# Reshaping a nanobody against ribosomal protein bL21

The target was large ribosomal subunit protein bL21 from Chloroflexota.

Target sequence: MKYAIIQSGGKQYRCEEGTTIEVDRLPVAAGAAHTFTDVLLVADEGNVKVGTPTVAGAQVTATALEEFKAPKVVAFRYKAKERQRKKRGHRQIYTRLKIEQIAE

Starting nanobody, numbered sequentially along the chain: QVQLQQSGGGLVQAGGSLRLSCAASGRTSDIILMGWFRQAPGKEREFVGGILWREGIITYADSVRGRFTISRDDAKATVYLQMNSLKPEDTAVYYCATWTLVVDGGRPHAYLIWGQGTQVTVSS

Here is the predicted structure of the unmutated complex.
């Protein structure tokens, strides 16, 4: 089995070739390729490399599939002020990626 | 939610041995890797060795290969670091660490959890 752990934003993700992951928003268009170079661990059968902080020369390539927003918390909406002020709630935006290749 | 409890460490003469242990509690089925890092004064933290929990594969840094041995007790979710033929350059704070899967905001991601650290001092 082959997998990697990558750093993207303030979070880390386990990646396997041919699977999808959902990461905090990245500035990539749907269909575009994206390469992660902040690879923290690569496991490939009996060969394990652990970085401090990164595994030199390792890369994870992916294809961006889509961008989406987290579901909202149920909220009561009303126009108490009728001044059309929108309540700016935080909705986390994510990028769905297909993992194409783990190299190194 | 994995918690790590370290034990062991201390002062030893060059050529001596020490054994460190690290017990994981909580959700141990989500462990990816459990192992050891160390940090000497003025140096970056470096990987020492670890075990891929599901696969049972053990790996070591070149600097400790042949001198340090990692083993585990699956029933206790505990990993051990047997350090033999210790040298003054092995002096460092040793941290048990684990990469575990967590769910945050409904999305899975990996999280690196550290033990409290223990001082190992090898006198010449």
């Amino acid at each position: 089995m082959k997998y990697a752990i990558i750093q993207s934003g303030g979070k880390q993700y386990r990646c396997e070739e041919g699977t999808t992951i959902e990461v905090d928003r990245l500035p990539v268009a749907a269909g575009a390729a994206h390469t992660f170079t902040d690879v923290l661990l690569v496991a490939d059968e009996g060969n394990v490399k652990v970085g401090t902080p990164t595994v030199a020369g390792a890369q994870v390539t992916a294809t961006a599939l889509e961008e989406f927003k987290a579901p909202k918390v149920v909220a009561f909406r009303y126009k108490a002020k009728e001044r059309q002020r929108k309540k700016r709630g935080h909705r986390q935006i994510y990028t769905r990626l297909k993992i194409e290749q783990i190299a190194e | 939610q994995v918690q790590l409890q370290q034990s062991g460490g201390g002062l030893v003469q060059a050529g001596g041995s020490l054994r460190l242990s690290c017990a994981a509690s909580g959700r141990t089925s989500d462990i990816i890797l459990m192992g050891w890092f160390r940090q000497a004064p003025g140096k970056e933290r470096e990987f020492v060795g670890g075990i891929l929990w599901r696969e049972g594969i053990i790996t070591y840094a070149d600097s400790v290969r042949g001198r340090f041995t990692i083993s585990r007790d699956d029933a206790k979710a505990t990993v051990y670091l047997q350090m033999n033929s210790l040298k003054p350059e092995d002096t460092a704070v040793y941290y048990c660490a684990t990469w575990t899967l967590v769910v945050d905001g409904g999305r899975p991601h990996a999280y690196l959890i550290w033990g409290q650290g223990t001082q190992v001092t090898v006198s010449s």

All structures and binding effects described here came from computer prediction, not from laboratory measurement.

## The CDR3 loop

Round 1 tried R107→P + A110→F in the nanobody's CDR3. R107 had formed a salt bridge with target E22 and rested against F68 and Y94, while A110 shared a backbone hydrogen bond with target Q12. The variant ranked worse. F110 kept that bond and reached target R14, but P107 lost the salt bridge and F68. Proline's rigidity or phenylalanine's bulk may have suited the loop poorly.

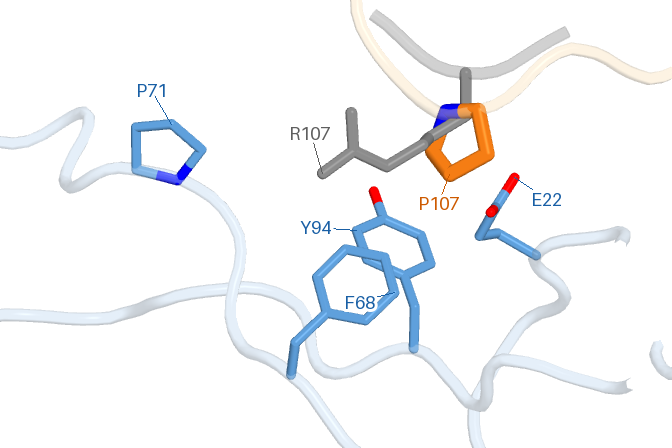
R107→P near target E22, F68 and Y94, with the old side chain gray, the new one orange and target residues blue. Throughout, dashed lines are the polar contacts of just the one model drawn; the discussion ignores those that don't recur across predictions.

## CDR1, CDR2 and the target's hydrophobic strands

Round 2 combined L33→A + L52→F + E55→K. L33 in CDR1 had touched target L41; in CDR2, L52 lay against target V48 and E55 grazed M1 and Y3. This was a far poorer predicted binder, with no reliable placement on the target. Shrinking one leucine and enlarging the other may have spoiled the hydrophobic fit.

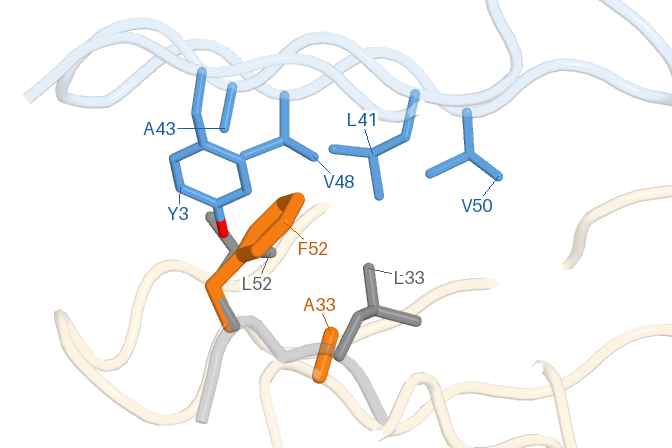
L52→F and L33→A, overlaid on the earlier pose, near target L41 and V48.

In round 3 came L33→F + W99→Y + A110→V. L33 had met target L41, and A110 target Q12. W99, in CDR3, had covered target I5, L40, L41 and V50 and hydrogen-bonded to Q12. Together the mutations were predicted to be harmless, ranking about level with the start. Y99 gave up V50 and the hydrogen bond, but F33 reached V50, and V110 added target I5, Y13 and R14. Gains and losses may have cancelled.

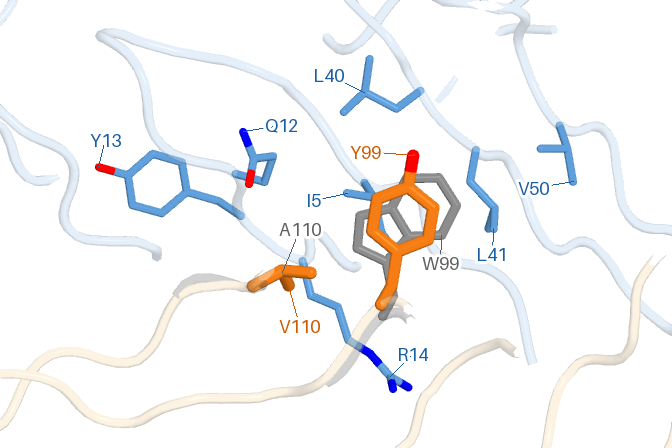
W99→Y and A110→V among target I5, Q12, L40 and L41.

Round 4 tested L33→M + L52→F + L112→W, replacing the leucines on target L41 and V48 and a CDR3 leucine that skimmed target Q12. It came out far behind in the prediction, without a dependable pose. L52→F had also featured in round 2, hinting that a rigid ring fitted badly there, though it was never tested alone.

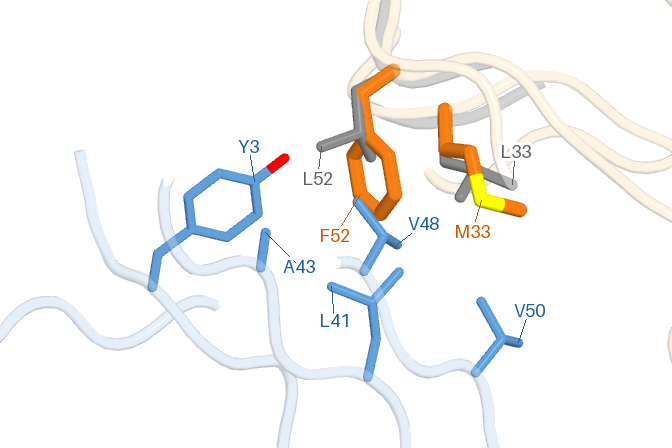
L52→F and L33→M, superimposed on the earlier pose, beside target L41 and V48.

I32→V + T59→D + D104→L made up round 5. I32 in CDR1 had leaned on target Y3 and I5, T59 in CDR2 on target V48, and D104 in CDR3 had only brushed target K11. The design ranked far worse and could not be placed with confidence. One possible cost was putting a charged aspartate against a valine, which offers nothing to replace the water it would shed.

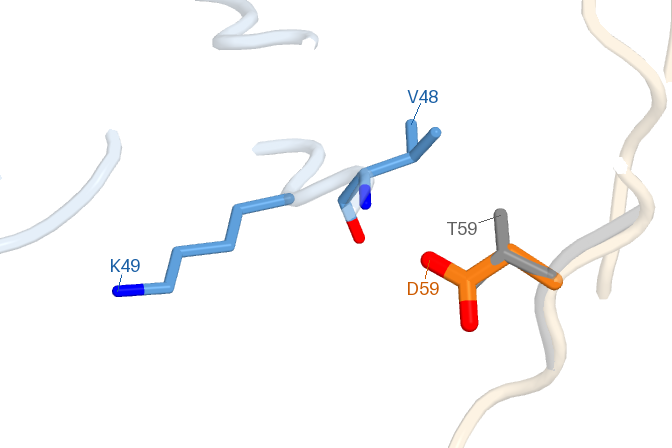
T59→D, laid onto the earlier pose, next to target V48 and K49.

Round 6 introduced L52→Q + T59→K + Y111→N. The first two positions had both pressed on target V48, while Y111 in CDR3 had scarcely met target Q12. The set was predicted to be very harmful, and no convincing complex emerged. Surrounding V48 with an amide and a charge may have weakened the hydrophobic packing there.

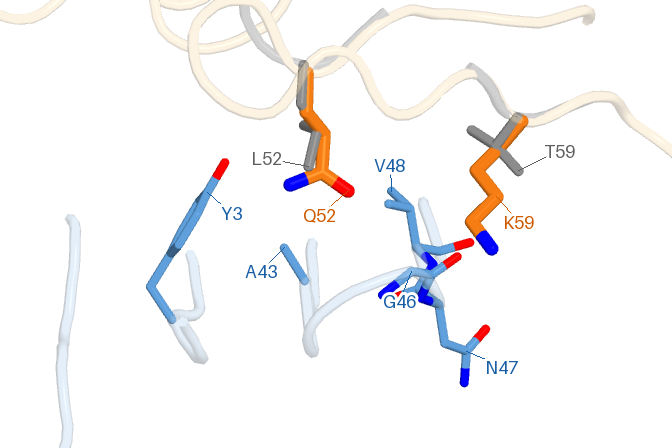
L52→Q and T59→K, overlaid on the earlier pose, around target A43 and V48.

## Around target Y3, I5 and the K11 to R14 strand

Round 7 brought R54→Q + D104→W + H109→S. R54 in CDR2 had no consistent partner, D104 grazed target K11, and H109 in CDR3 lay across target K11 and Y13. The result was a much poorer predicted binder whose position was uncertain. Serine was probably too short to cover that pair, although the large tryptophan could also have interfered.

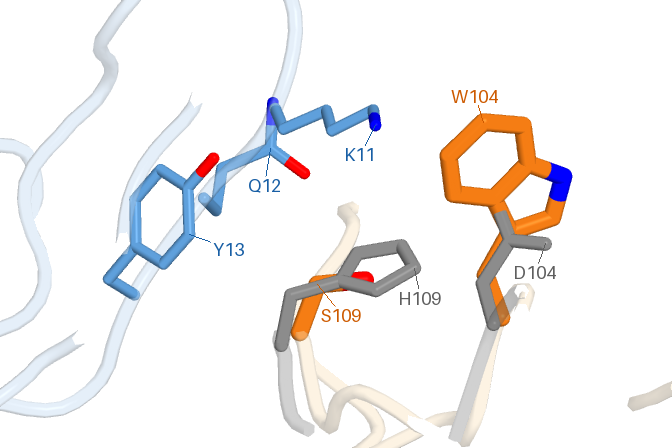
H109→S and D104→W beside target K11, Q12 and Y13.

For round 8, the mutations were I32→V + L33→K + H109→R. The old residues had touched target Y3 and I5, L41, and K11 and Y13, respectively. The variant ranked far worse, with no trustworthy pose. Both new positive charges were plausible liabilities, one facing a leucine and the other a lysine.

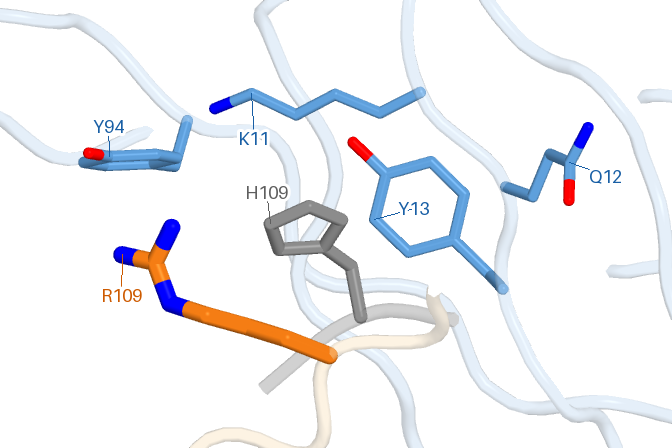
H109→R, superimposed on the earlier pose, near target K11 and Y13.

Round 9 paired I32→V + D104→N, altering the contact with target Y3 and I5 and the glancing one with target K11. It fell far behind in the prediction and found no clear binding position. Both swaps were chemically mild, so either the extra carbon of I32 or the charge of D104 may have mattered more than the contacts suggested.

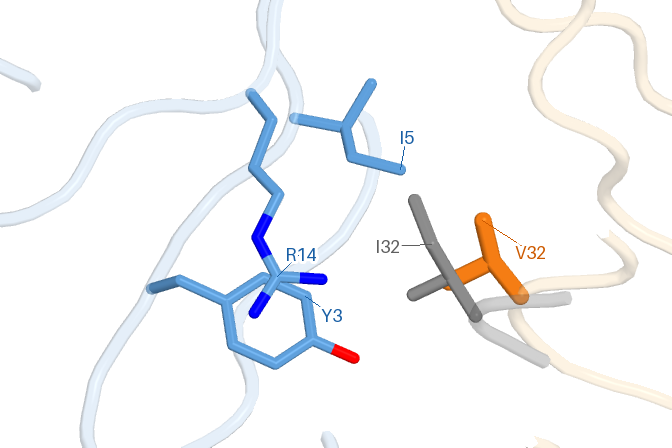
I32→V against target Y3, I5 and R14.

Round 10 used P108→E + A110→V in CDR3. P108 had just skirted target Y13, and A110 held the backbone bond to target Q12. The pair ranked better and became the current lead. V110 kept the bond and added packing on Y13, while E108 remained peripheral and the nanobody's R107 slipped off target F68. Valine favors an extended backbone and may have steadied the pairing with this strand, though removing the proline could also have helped.

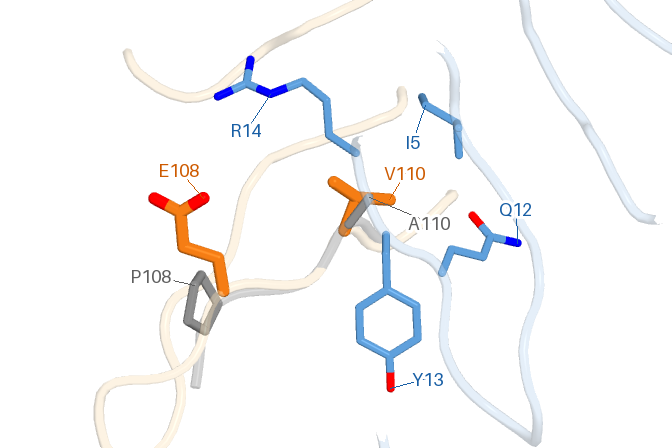
A110→V and P108→E along target Q12, Y13 and R14.

## The patch at target I5, L40 and L41

Round 11 applied W99→F + E108→Y to the current lead. W99 had spanned target I5, L40, L41 and V50 and bonded to Q12, whereas E108 hardly reached target Y13. These mutations were predicted to be strongly harmful. F99 lost V50 and the hydrogen bond, and Y108 gained nothing. Tyrosine at 99 had shed the same contacts in round 3, so those losses alone did not explain the drop.

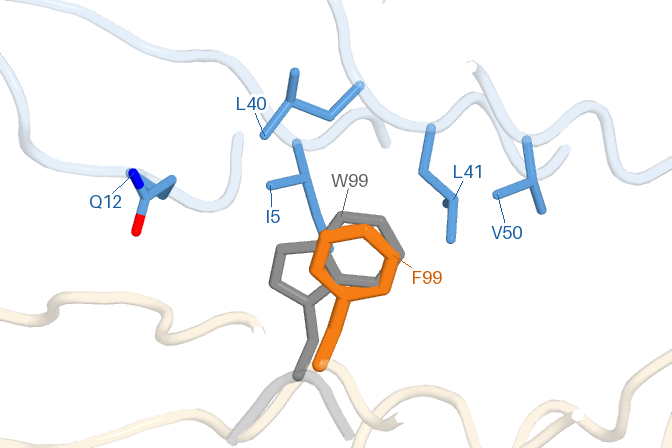
W99→F over target I5, L40, L41 and V50.

Next, round 12 tried I32→E + W99→M + L101→G. In the current lead, I32 touched target Y3, W99 filled the hydrophobic patch, and L101 in CDR3 brushed target R14. The design ranked far worse, leaving no credible pose. Losing the aromatic ring while adding a charge nearby probably undermined the patch, and glycine may have loosened the loop.

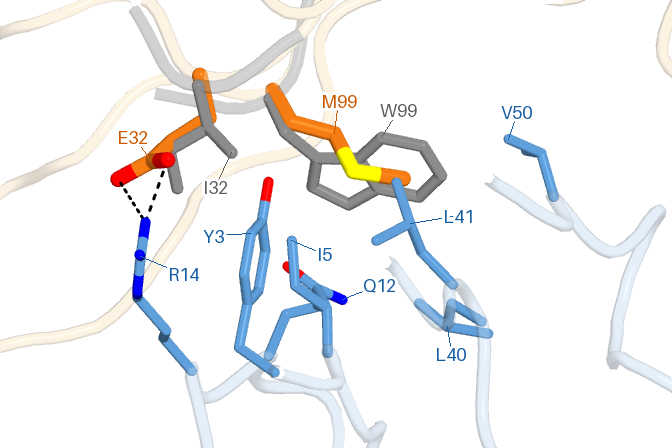
W99→M and I32→E near target Y3, I5, L40 and L41.

Round 13 combined W99→Y + R107→I + L112→K. W99 had occupied the same patch, R107 rested on target E22 and Y94 without its original salt bridge, and L112 skimmed target Q12. The variant came out ahead in the prediction and took over as the current lead. Y99 held I5, L40 and L41, I107 regained target F68, and K112 stayed marginal. The nanobody's L33 also reached target V50, and its E55 hydrogen-bonded to target Y3. Isoleucine may have suited the aromatic pair, while the smaller ring at 99 perhaps let CDR1 settle closer.

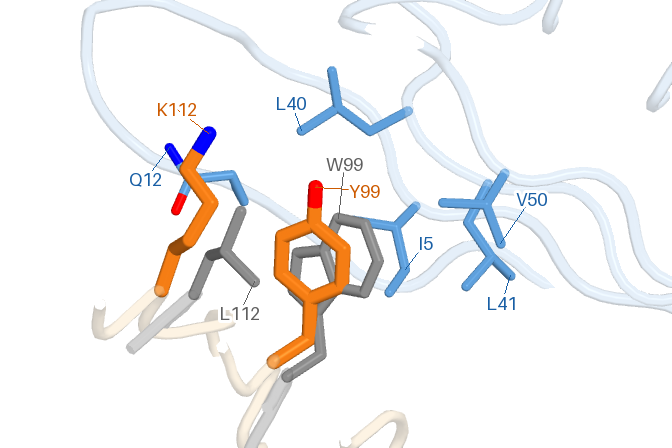
W99→Y and L112→K near target I5, Q12, L40 and L41.

Round 14 consisted of I57→L + Y99→W + H109→G. I57 in CDR2 had touched target G46 and V48, Y99 the hydrophobic patch, and H109 target Y13. It was a poorer predicted binder than the current lead. W99 recovered V50 and the Q12 bond, but L57 lost V48 and G109 hardly touched the strand. The nanobody's framework also lost contacts with target T52, and its R54 approached the like-charged target R14. These scattered costs probably outweighed the recovered contacts.

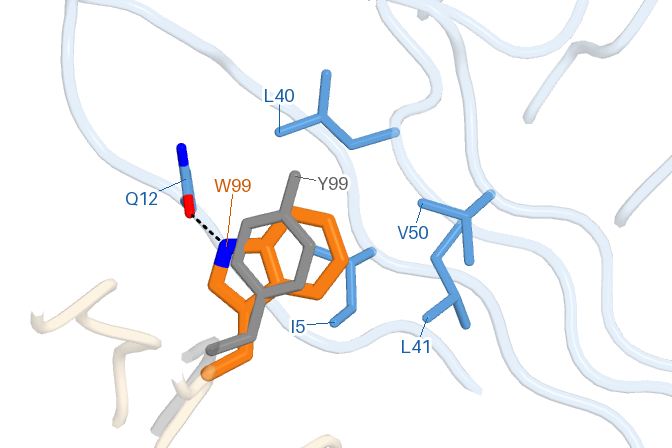
Y99→W facing target I5, Q12, L40, L41 and V50.

Round 15 made two reversions, Y99→W + I107→R, at the positions covering the patch and target E22, F68 and Y94. It ranked worse. W99 again reached V50 and Q12, but R107 missed F68, the nanobody's L33 left V50, and its F47 lost a backbone hydrogen bond to target T52. Since K112 remained, round 13's gain seemed to depend on Y99, I107 or both.

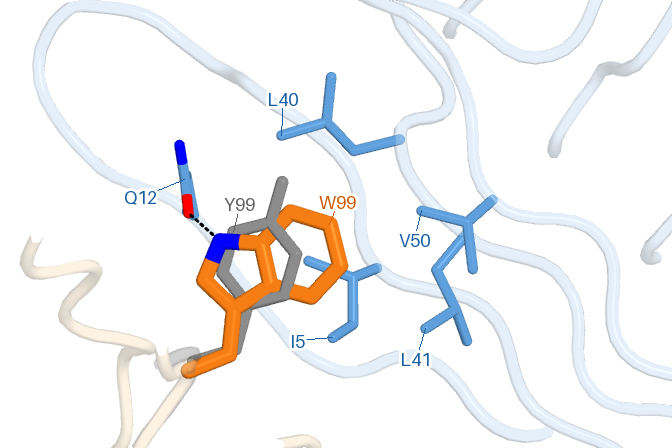
Y99→W amid target I5, L40, L41 and V50.

## Where the strand meets the hydrophobic face

Round 16 tested L33→F + L101→D + H109→L. L33 had lain on target L41 and V50, L101 barely reached target R14, and H109 touched target Y13. The trio was predicted to be helpful and became the current lead. D101 formed a salt bridge with R14, L109 covered both K11 and Y13, and F33 kept leucine's partners. The nanobody's L52 also gained target L41. The new charge pair and fuller packing were plausible reasons, though their shares could not be separated.

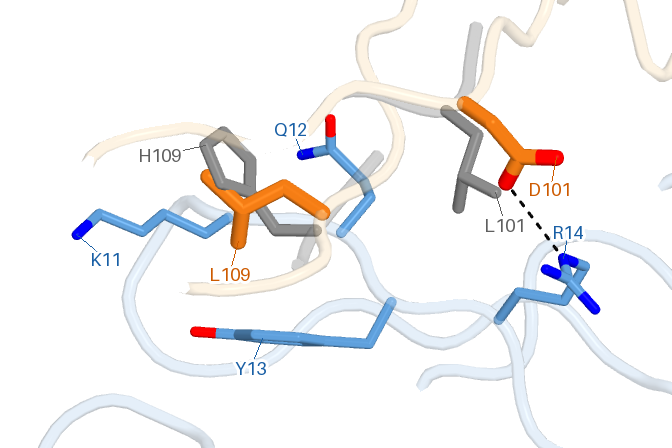
H109→L and L101→D along target K11, Y13 and R14.

Round 17 tried I32→Y + Y99→I. I32 had sat on target Y3 and I5, and Y99 on target I5, L40 and L41. The variant came out far behind in the prediction, with no well-defined pose. Tyrosine may have crowded position 32, while isoleucine lacked the broad, flat face of a ring at 99.

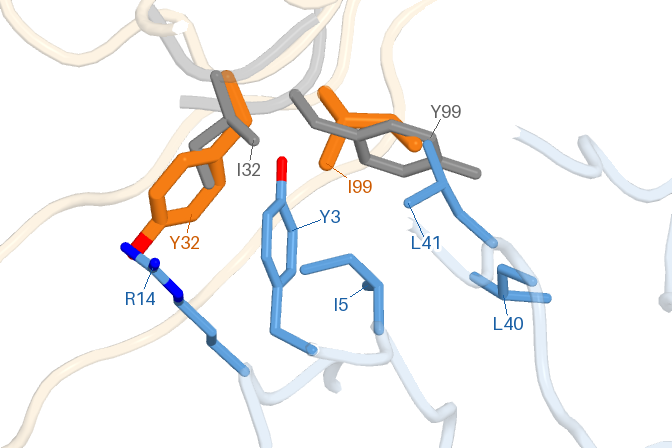
I32→Y and Y99→I around target Y3, I5, L40 and L41.

Round 18 paired L52→E + Y99→W. L52 had bridged target L41 and V48, and Y99 covered I5, L40 and L41. The design ranked about the same, so the current lead stayed. E52 left L41 but kept V48 and hydrogen-bonded to target Y3, which the nanobody's E55 stopped doing. W99 regained V50 and Q12. These trades apparently balanced, suggesting that position 52 could accept a polar group given a partner.

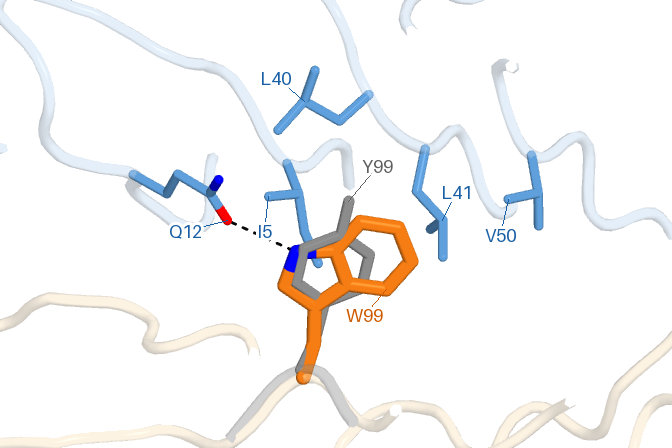
Y99→W beside target I5, Q12, L41 and V50.

## What the target wants from a binder

The best design came from round 16 and ranked far better than the start, with a confidently predicted interface. It carried L33→F + W99→Y + L101→D + R107→I + P108→E + H109→L + A110→V + L112→K.

Its sequence: QVQLQQSGGGLVQAGGSLRLSCAASGRTSDIIFMGWFRQAPGKEREFVGGILWREGIITYADSVRGRFTISRDDAKATVYLQMNSLKPEDTAVYYCATYTDVVDGGIELVYKIWGQGTQVTVSS

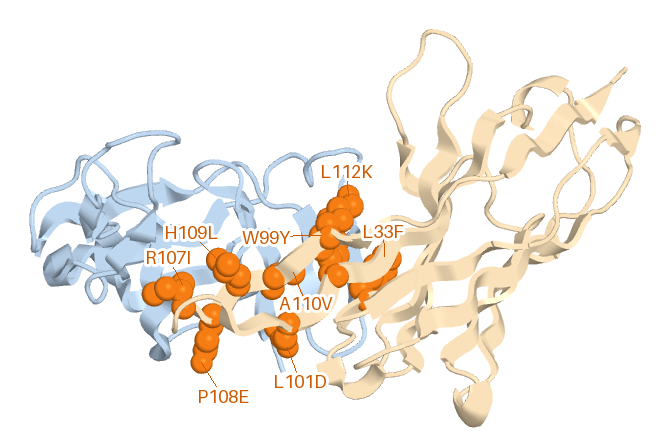
The whole final complex, with the target pale blue, the nanobody pale orange and side chains that differ from the start as orange spheres.

The predictions favored broad, mostly hydrophobic coverage of target Y3, I5, L40, L41, V48 and V50, supplied by the nanobody's I32, F33, F47, L52, I57, T59 and Y99. Position 99 did best with tyrosine, with tryptophan also workable. Along the target's K11 to R14 strand, they favored leucine at 109, valine at 110 with its backbone bond to Q12, and aspartate at 101 facing R14. Isoleucine served at 107, against target E22 and Y94, without a salt bridge.

They disfavored designs that replaced I32 or D104, put phenylalanine at 52, charged position 59, shrank 109 to serine or glycine, or gave 99 phenylalanine or a nonaromatic residue. Because mutations always came in groups, each of these warnings remains an inference.